The starting design is a helical minibinder of 68 residues that lies with its first two helices against GhoS, the endoribonuclease antitoxin of Escherichia coli O157:H7.

The target sequence is MEGKNKFNTYVVSFDYPSSYSSVFLRLRSLMYDMNFSSIVADEYGIPRQLNENSFAITTSLAASEIEDLIRLKCLDLPDIDFDLNIMTVDDYFRQFYK

The starting binder sequence is SSEELKQIVINKARDLIARIRADPSPKVKSELRKALNIFLDFLKKRGGPKSSEEAREAIRQAEEVLAQ

A model of the two together, with the target as the first chain:
Amino acid sequence: MEGKNKFNTYVVSFDYPSSYSSVFLRLRSLMYDMNFSSIVADEYGIPRQLNENSFAITTSLAASEIEDLIRLKCLDLPDIDFDLNIMTVDDYFRQFYK
Amino acid sequence: SSEELKQIVINKARDLIARIRADPSPKVKSELRKALNIFLDFLKKRGGPKSSEEAREAIRQAEEVLAQ
């Protein structure tokens, strides 16, 4: 399998204090500029709206590269403290079966 | 630290440059060029006038491949 040209779909979820809600709109704009989407197809191919702190991308980049890009792009925001969770779309939906 | 982050970005930019020069598919190349632009912007804005020779060379090479 030629892994370098393989595309995977990832869901990136932000975890930050609710007091940062005013920065969220700027964060969402940055994610859309990086071609993330708020909608992702589930395991049955049905489009699902992600919750407001989650974004999806289909890319040939590795998950670690995705995190690097997000962290660098977010340096343009005011000081905000957030955690990132990145998982494949399959793993993202699987977490809800329990 | 700030210096560790700069070195990480230099290393990743050099990797992206090499991957672009390997002439991948147009879709993959477009993704790599977008990623390289983000890393390049970081290096130019946060490197300052006393940027290391390594950083300056990475910037020059990045600009070269992005101009093509």

Helix 2 supplies most of the interface. Its Ala35, Ile38, Phe39 and Phe42 cover a hydrophobic patch formed by target Met34, Leu69, Leu72 and Leu75. At one end, binder Lys27, Val28 and Glu31 meet target Phe7, and Glu31 hydrogen bonds to target Thr59 and Ser60. At the other, binder Arg46 pairs with target Asp76. From helix 1, Val9 rests on target Leu72, while Lys12 and Arg19 form salt bridges with target Asp68 and Glu65, respectively. All structures and mutational effects described here come from computation, not from experiment. Each design is made from, and compared with, the best one so far, called the working design.

The first design changes isoleucine 8 to phenylalanine and isoleucine 38 to glutamine, and is predicted to bind far worse. Ile8 in helix 1 has no stable partner, whereas Ile38 lies against target Met34 and Leu69. The mutant cannot be placed reliably on the target, so its contacts offer no explanation, and neither mutation can be blamed alone. Both are set aside.

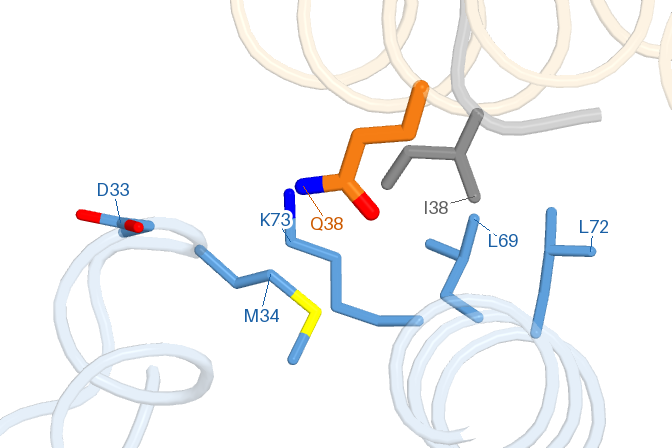
Isoleucine 38 to glutamine near target Met34, Leu69 and Lys73, with the old side chain in gray, the new one in orange and target residues in blue. Here and below, any dashes link polar atoms that lie close in one sampled model; the discussion ignores those that don't recur across predictions.

Mutating glutamate 31 to serine is expected to reduce affinity. The glutamate touches target Phe7 and hydrogen bonds to Thr59 and Ser60, while the mutant has no dependable binding mode. The starting interface may rely on these contacts, and the glutamate stays.

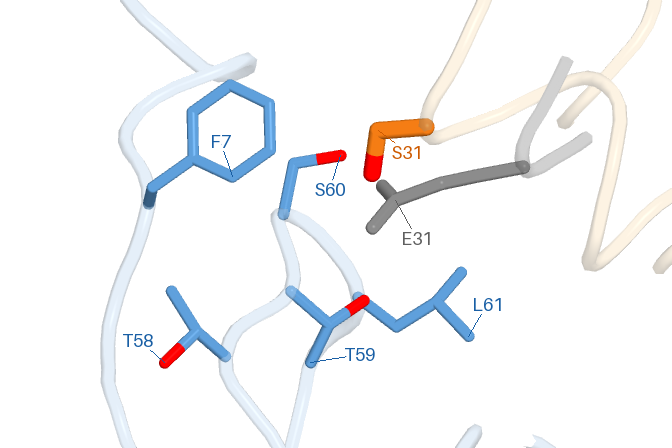
Glutamate 31 to serine, facing target Phe7, Thr59 and Ser60.

With serine 25 changed to aspartate, the modelled interface improves. Neither residue makes a lasting target contact from this loop before helix 2, so direct contacts do not explain the gain, although attraction to nearby target lysines is possible. This becomes the working design.

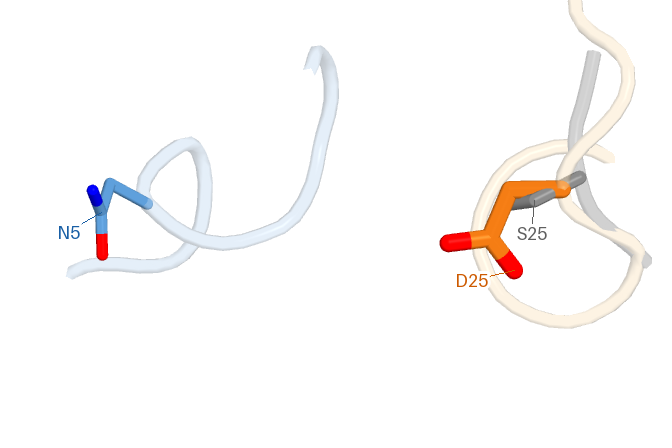
Serine 25 to aspartate, near target Asn5.

The next design converts phenylalanines 39 and 42 to tyrosine and is predicted to bind better. The rings keep their partners, target Leu69 and Leu72 for position 39, and Leu72 and Leu75 for position 42. No new hydrogen bond to the target appears, but the hydroxyls may suit a partly exposed edge of the patch. Both mutations are retained, their separate contributions unknown.

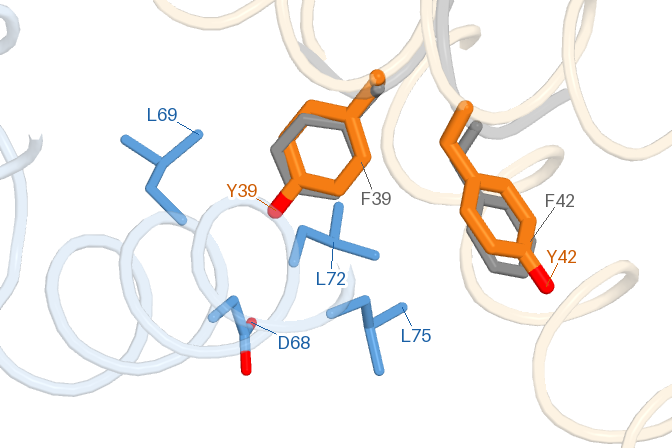
Phenylalanines 39 and 42 to tyrosine, over target Leu69, Leu72 and Leu75.

Together, glutamate 31 to asparagine, lysine 44 to aspartate and glycine 48 to aspartate are expected to enhance affinity slightly. The shorter, neutral Asn31 preserves the hydrogen bonds to target Thr59 and Ser60 and lies against Phe7, while binder Ala35 gains contact with target Leu61. Positions 44, in helix 2, and 48, in the following loop, have no regular partner before or after. All three mutations are carried forward, with no one of them shown to be responsible.

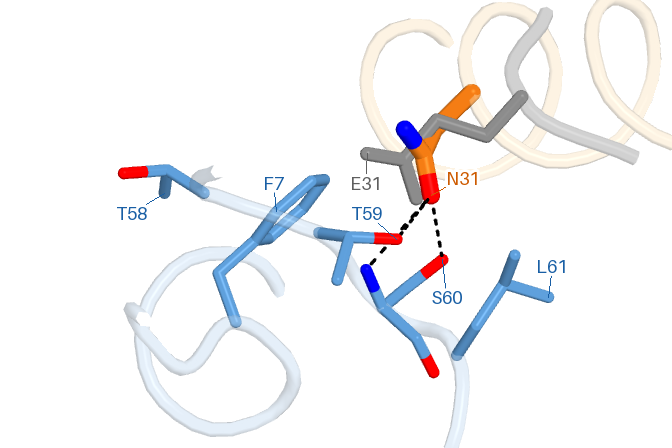
Glutamate 31 to asparagine, beside target Phe7, Thr59 and Ser60.

When asparagine 31 is changed to serine and lysine 34 to methionine, the modelled interface improves slightly. Ser31 gives up target Phe7 and Thr59 but keeps the hydrogen bond to the Ser60 backbone. Where the lysine only grazes target Asn35, the new methionine settles against the target's own Met34. This added nonpolar contact may offset the smaller residue at 31, though other mutations have also accumulated since serine was first tried. Both enter the working design.

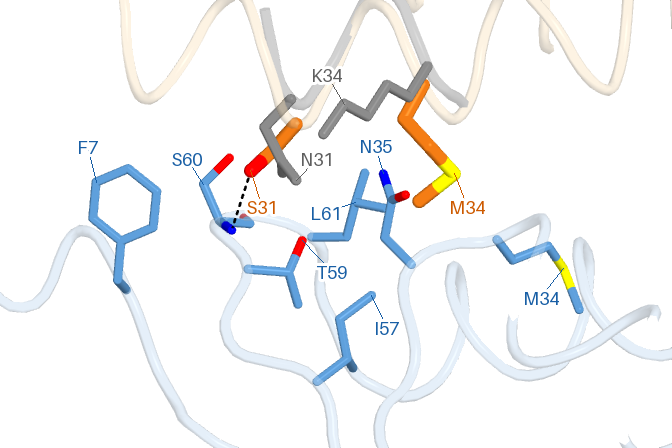
Asparagine 31 to serine and lysine 34 to methionine, with target Met34, Asn35, Thr59 and Ser60.

Reverting aspartate 48 to glycine leaves predicted affinity essentially unchanged. Neither loop residue engages the target, and the loss of a distant salt bridge between binder Asp25 and target Lys6 has no evident cost. Asp48 remains.

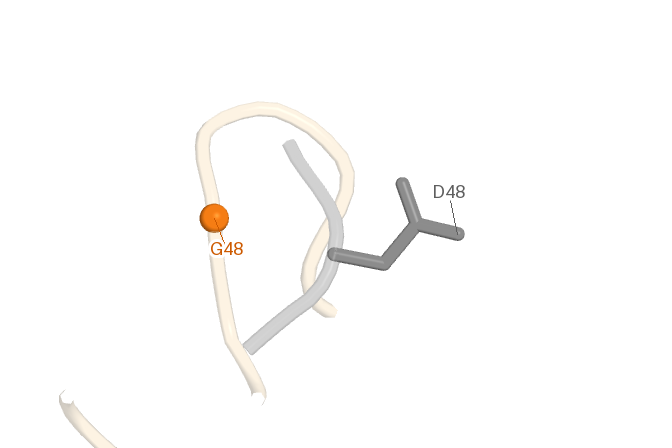
Aspartate 48 to glycine, with no target residue close enough to be shown.

On changing serine 31 to leucine, the modelled interface deteriorates sharply. Leucine reaches target Phe7 but forfeits the bond to the Ser60 backbone. Binder Lys27 and Ala35 also lose target Phe7 and Leu69, respectively, and new polar contacts elsewhere do not compensate. The shape of leucine plausibly disturbs the seating of helix 2, and serine is kept.

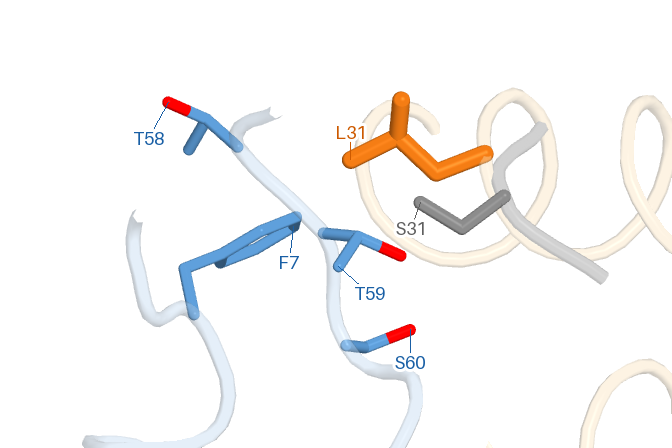
Serine 31 to leucine, next to target Phe7, Thr59 and Ser60.

Changing tyrosine 42 to threonine is expected to reduce affinity. The ring rests on target Leu72, which the short threonine hardly reaches. Binder Val9 also loses that leucine, although Ile38 gains it. Covering this part of the patch appears to require a large side chain, and the tyrosine stays.

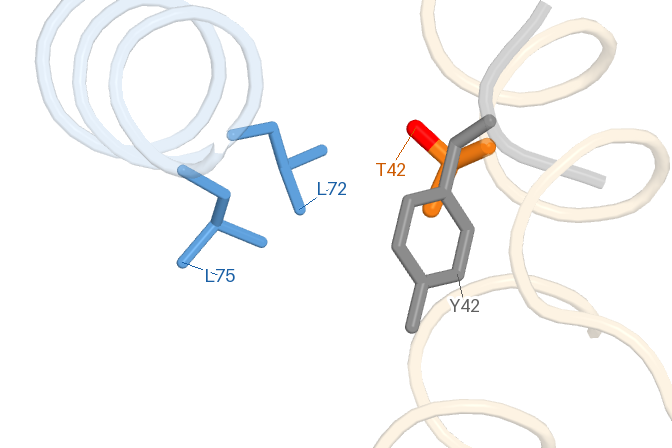
Tyrosine 42 to threonine, above target Leu72 and Leu75.

A design with serine 31 mutated to isoleucine is predicted to bind about as well as the working design. The hydrogen bond to target Ser60 gives way to nonpolar contact with Phe7, Thr59 and Leu61. Isoleucine branches nearer the backbone than leucine, which may let it fit well enough to repay the lost bond. It is not adopted.

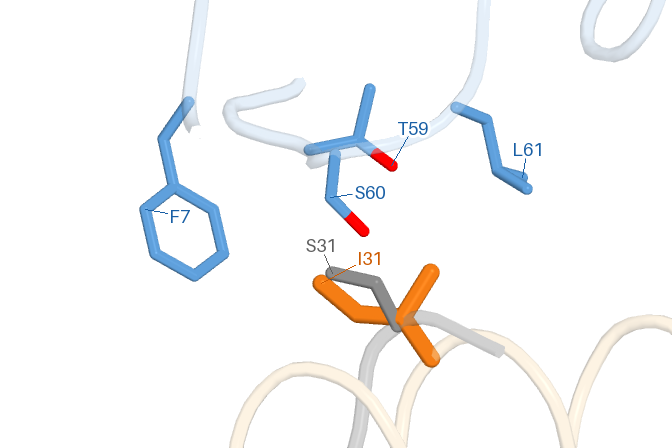
Serine 31 to isoleucine, among target Phe7, Thr59, Ser60 and Leu61.

Mutation of leucine 32 to threonine gives a design predicted to bind worse. Both residues merely brush target Ser60 and Leu61, but the neighbouring binder Ser31 loses its hold on Ser60, including the hydrogen bond. Leu32 may therefore act indirectly by supporting this stretch of helix 2, consistent with threonine's lower helix propensity. The leucine is retained.

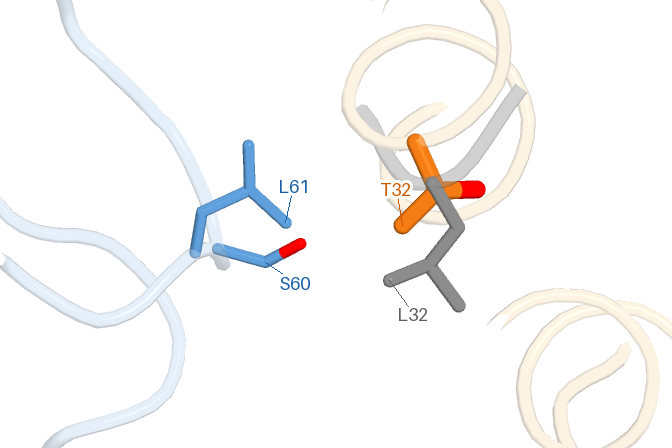
Leucine 32 to threonine, near target Ser60 and Leu61.

Combining aspartate 41 to serine, tyrosine 42 to phenylalanine and alanine 55 to threonine has little effect on the modelled interface. Position 41 loses a marginal contact with target Lys73, and position 55 in helix 3 remains without a partner. Phe42 still covers target Leu72, suggesting that the ring matters more than its hydroxyl. None of the three is carried forward.

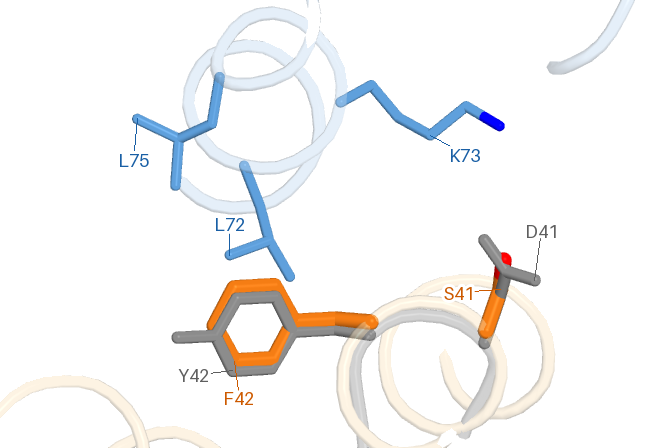
Tyrosine 42 to phenylalanine and aspartate 41 to serine, with target Leu72, Lys73 and Leu75.

Expected affinity stays level when serine 31 is mutated to threonine. The residue exchanges its bond to the target Ser60 backbone for contact with Leu61. As with isoleucine, a β-branched side chain seems to make an even trade, and the working design stands.

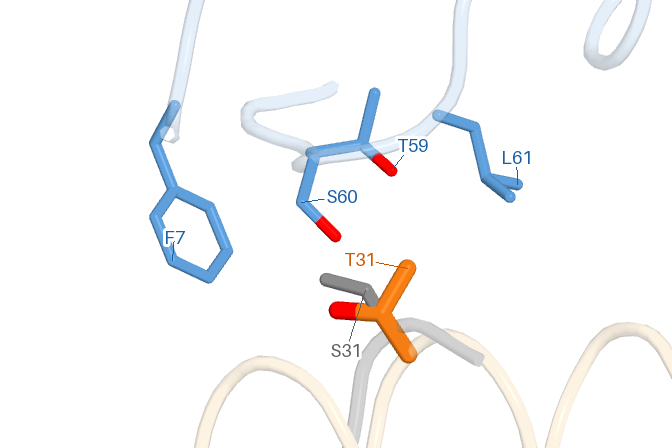
Serine 31 to threonine, alongside target Thr59, Ser60 and Leu61.

With leucine 5 changed to tryptophan, the modelled interface deteriorates. Leu5 in helix 1 sits against target Leu72, whereas the indole only skims Arg71 and Leu72. Farther away, binder Ser31 loses its bond to target Ser60. The bulky ring probably fits poorly and shifts the binder, and the mutation is dropped.

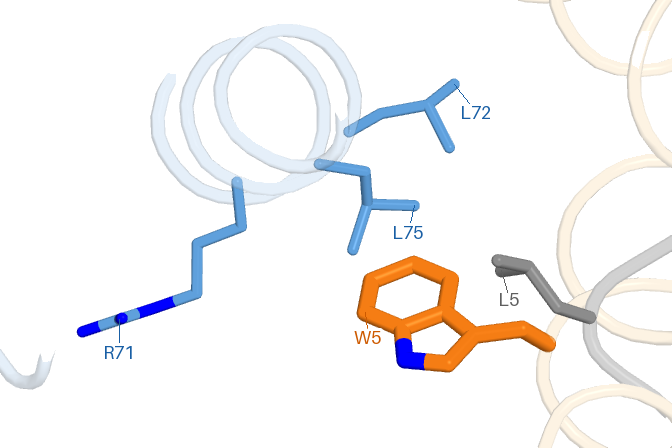
Leucine 5 to tryptophan, by target Arg71, Leu72 and Leu75.

Isoleucine 8 to phenylalanine, now made alone, is expected to enhance affinity. Where isoleucine has no consistent partner, the longer aromatic side chain lies against target Asp68, apparently widening the surface that helix 1 covers. Phe8 joins the working design, showing that a mutation from an unfavorable pair can help in another context.

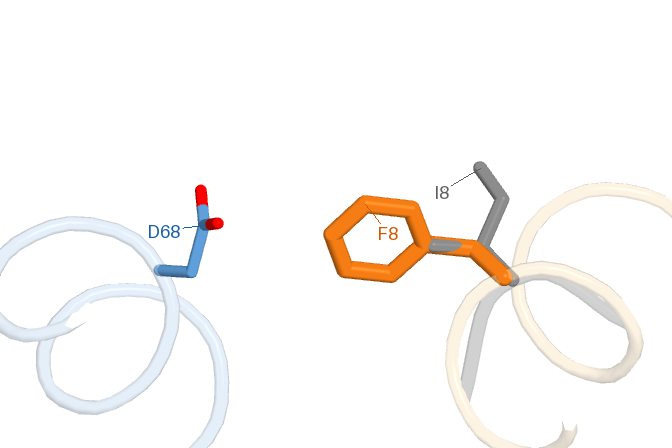
Isoleucine 8 to phenylalanine, opposite target Asp68.

Changing aspartate 23 to glutamate together with isoleucine 38 to glutamine leaves predicted binding about the same. The loop residue at 23 keeps its salt bridge to target Lys6. Gln38 preserves the contacts with target Met34, Leu69 and Lys73 and adds a hydrogen bond to Lys73, while binder Leu5 and Val9 lose target Leu72. Phe8 and Gln38 thus coexist here without the penalty seen in the first design, perhaps because the surrounding interface is more secure. Neither new mutation is kept.

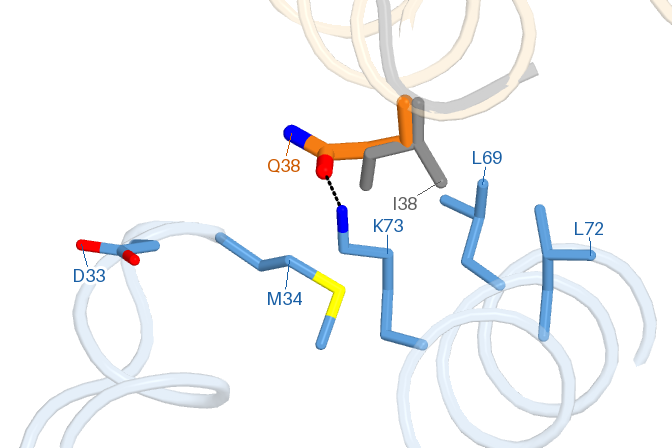
Isoleucine 38 to glutamine, amid target Met34, Leu69, Leu72 and Lys73.

The modelled interface is largely indifferent to changing lysine 45 to glutamate. The lysine, late in helix 2, makes only glancing contact with target Asp76, and the glutamate has no stable partner. Charge here seems to matter little, and Lys45 remains.

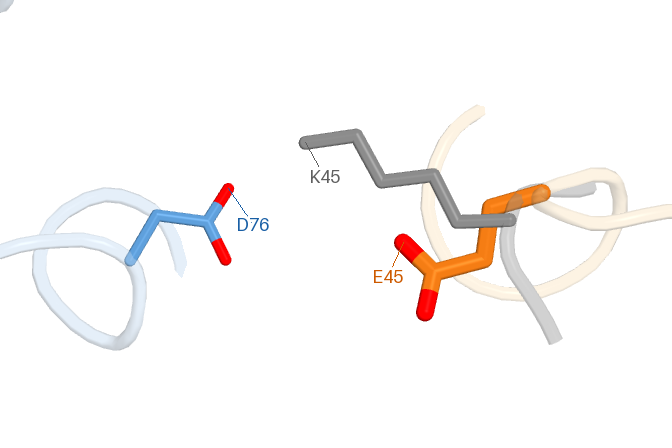
Lysine 45 to glutamate, near target Asp76.

Mutating isoleucine 38 to phenylalanine is expected to reduce affinity greatly. The ring still meets target Met34 and Lys73 but loses Leu69, which both isoleucine and glutamine reach in this background. A rigid ring probably cannot settle as deeply into the site, so shape appears to count for more than hydrophobicity alone. Ile38 is retained.

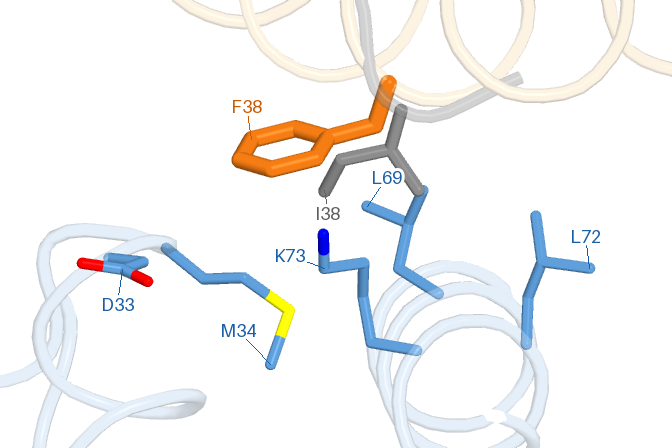
Isoleucine 38 to phenylalanine, with target Met34, Leu69 and Lys73.

A design carrying lysine 45 to tyrosine is predicted to bind neither better nor worse. Like lysine, tyrosine scarcely reaches target Asp76. Elsewhere, gains such as a hydrogen bond from binder Ser31 to target Thr59 accompany the loss of contact between binder Leu5 and target Leu72. The mutation is not taken up.

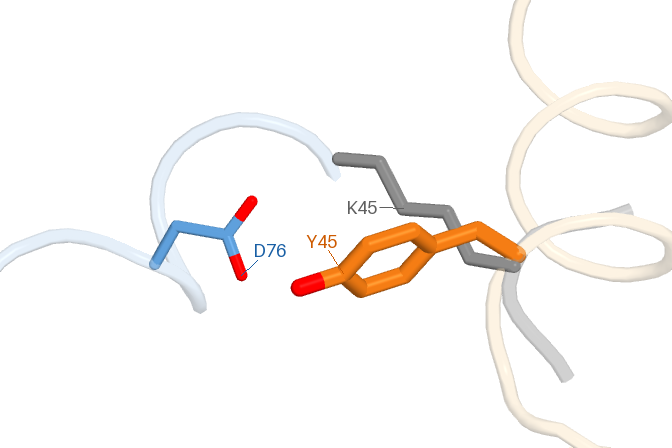
Lysine 45 to tyrosine, beside target Asp76.

The best design overall is the one produced by the single mutation of isoleucine 8 to phenylalanine, and it is predicted to bind far better than the start. It differs from the start by Phe8, Asp25, Ser31, Met34, Tyr39, Tyr42, Asp44 and Asp48, and its interface is modelled with confidence.

Its sequence is SSEELKQFVINKARDLIARIRADPDPKVKSSLRMALNIYLDYLDKRGDPKSSEEAREAIRQAEEVLAQ

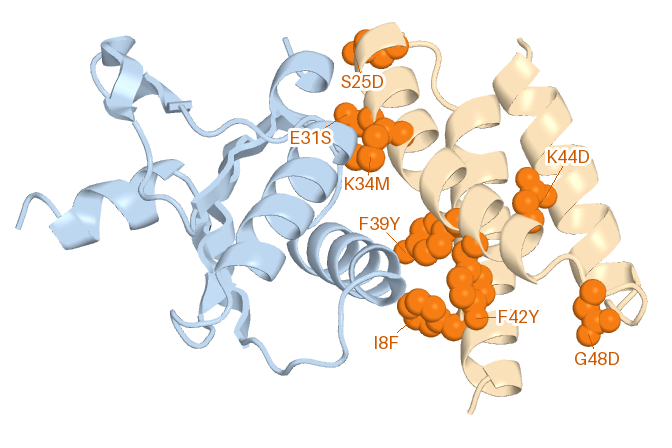
The whole final complex, with the target in pale blue, the binder in pale orange and the side chains that differ from the start as orange spheres.

The predictions favor a binder that covers target Met34, Leu69 and Leu72 with closely fitting side chains. On helix 2 this means alanine at 35, isoleucine at 38, where glutamine is tolerated only in some contexts, and aromatic rings at 39 and 42, with a tyrosine pair preferred to a phenylalanine pair. On helix 1, Leu5 and Val9 share target Leu72, and Phe8 extends the interface over target Asp68. Around this core, binder Lys12, Arg19 and an acidic residue at 23 complement target Asp68, Glu65 and Lys6, and aspartate is favored at binder position 25. Position 31 suits either a polar residue that bonds to the target Ser60 backbone or a β-branched one that reaches Leu61, although serine is favorable only in designs that also carry binder Met34. Binder positions 45 and 48 tolerate the changes tried. The predictions disfavor leucine at 31, bulky rings at 5 and 38, and threonine in place of either Leu32 or the aromatic residue at 42.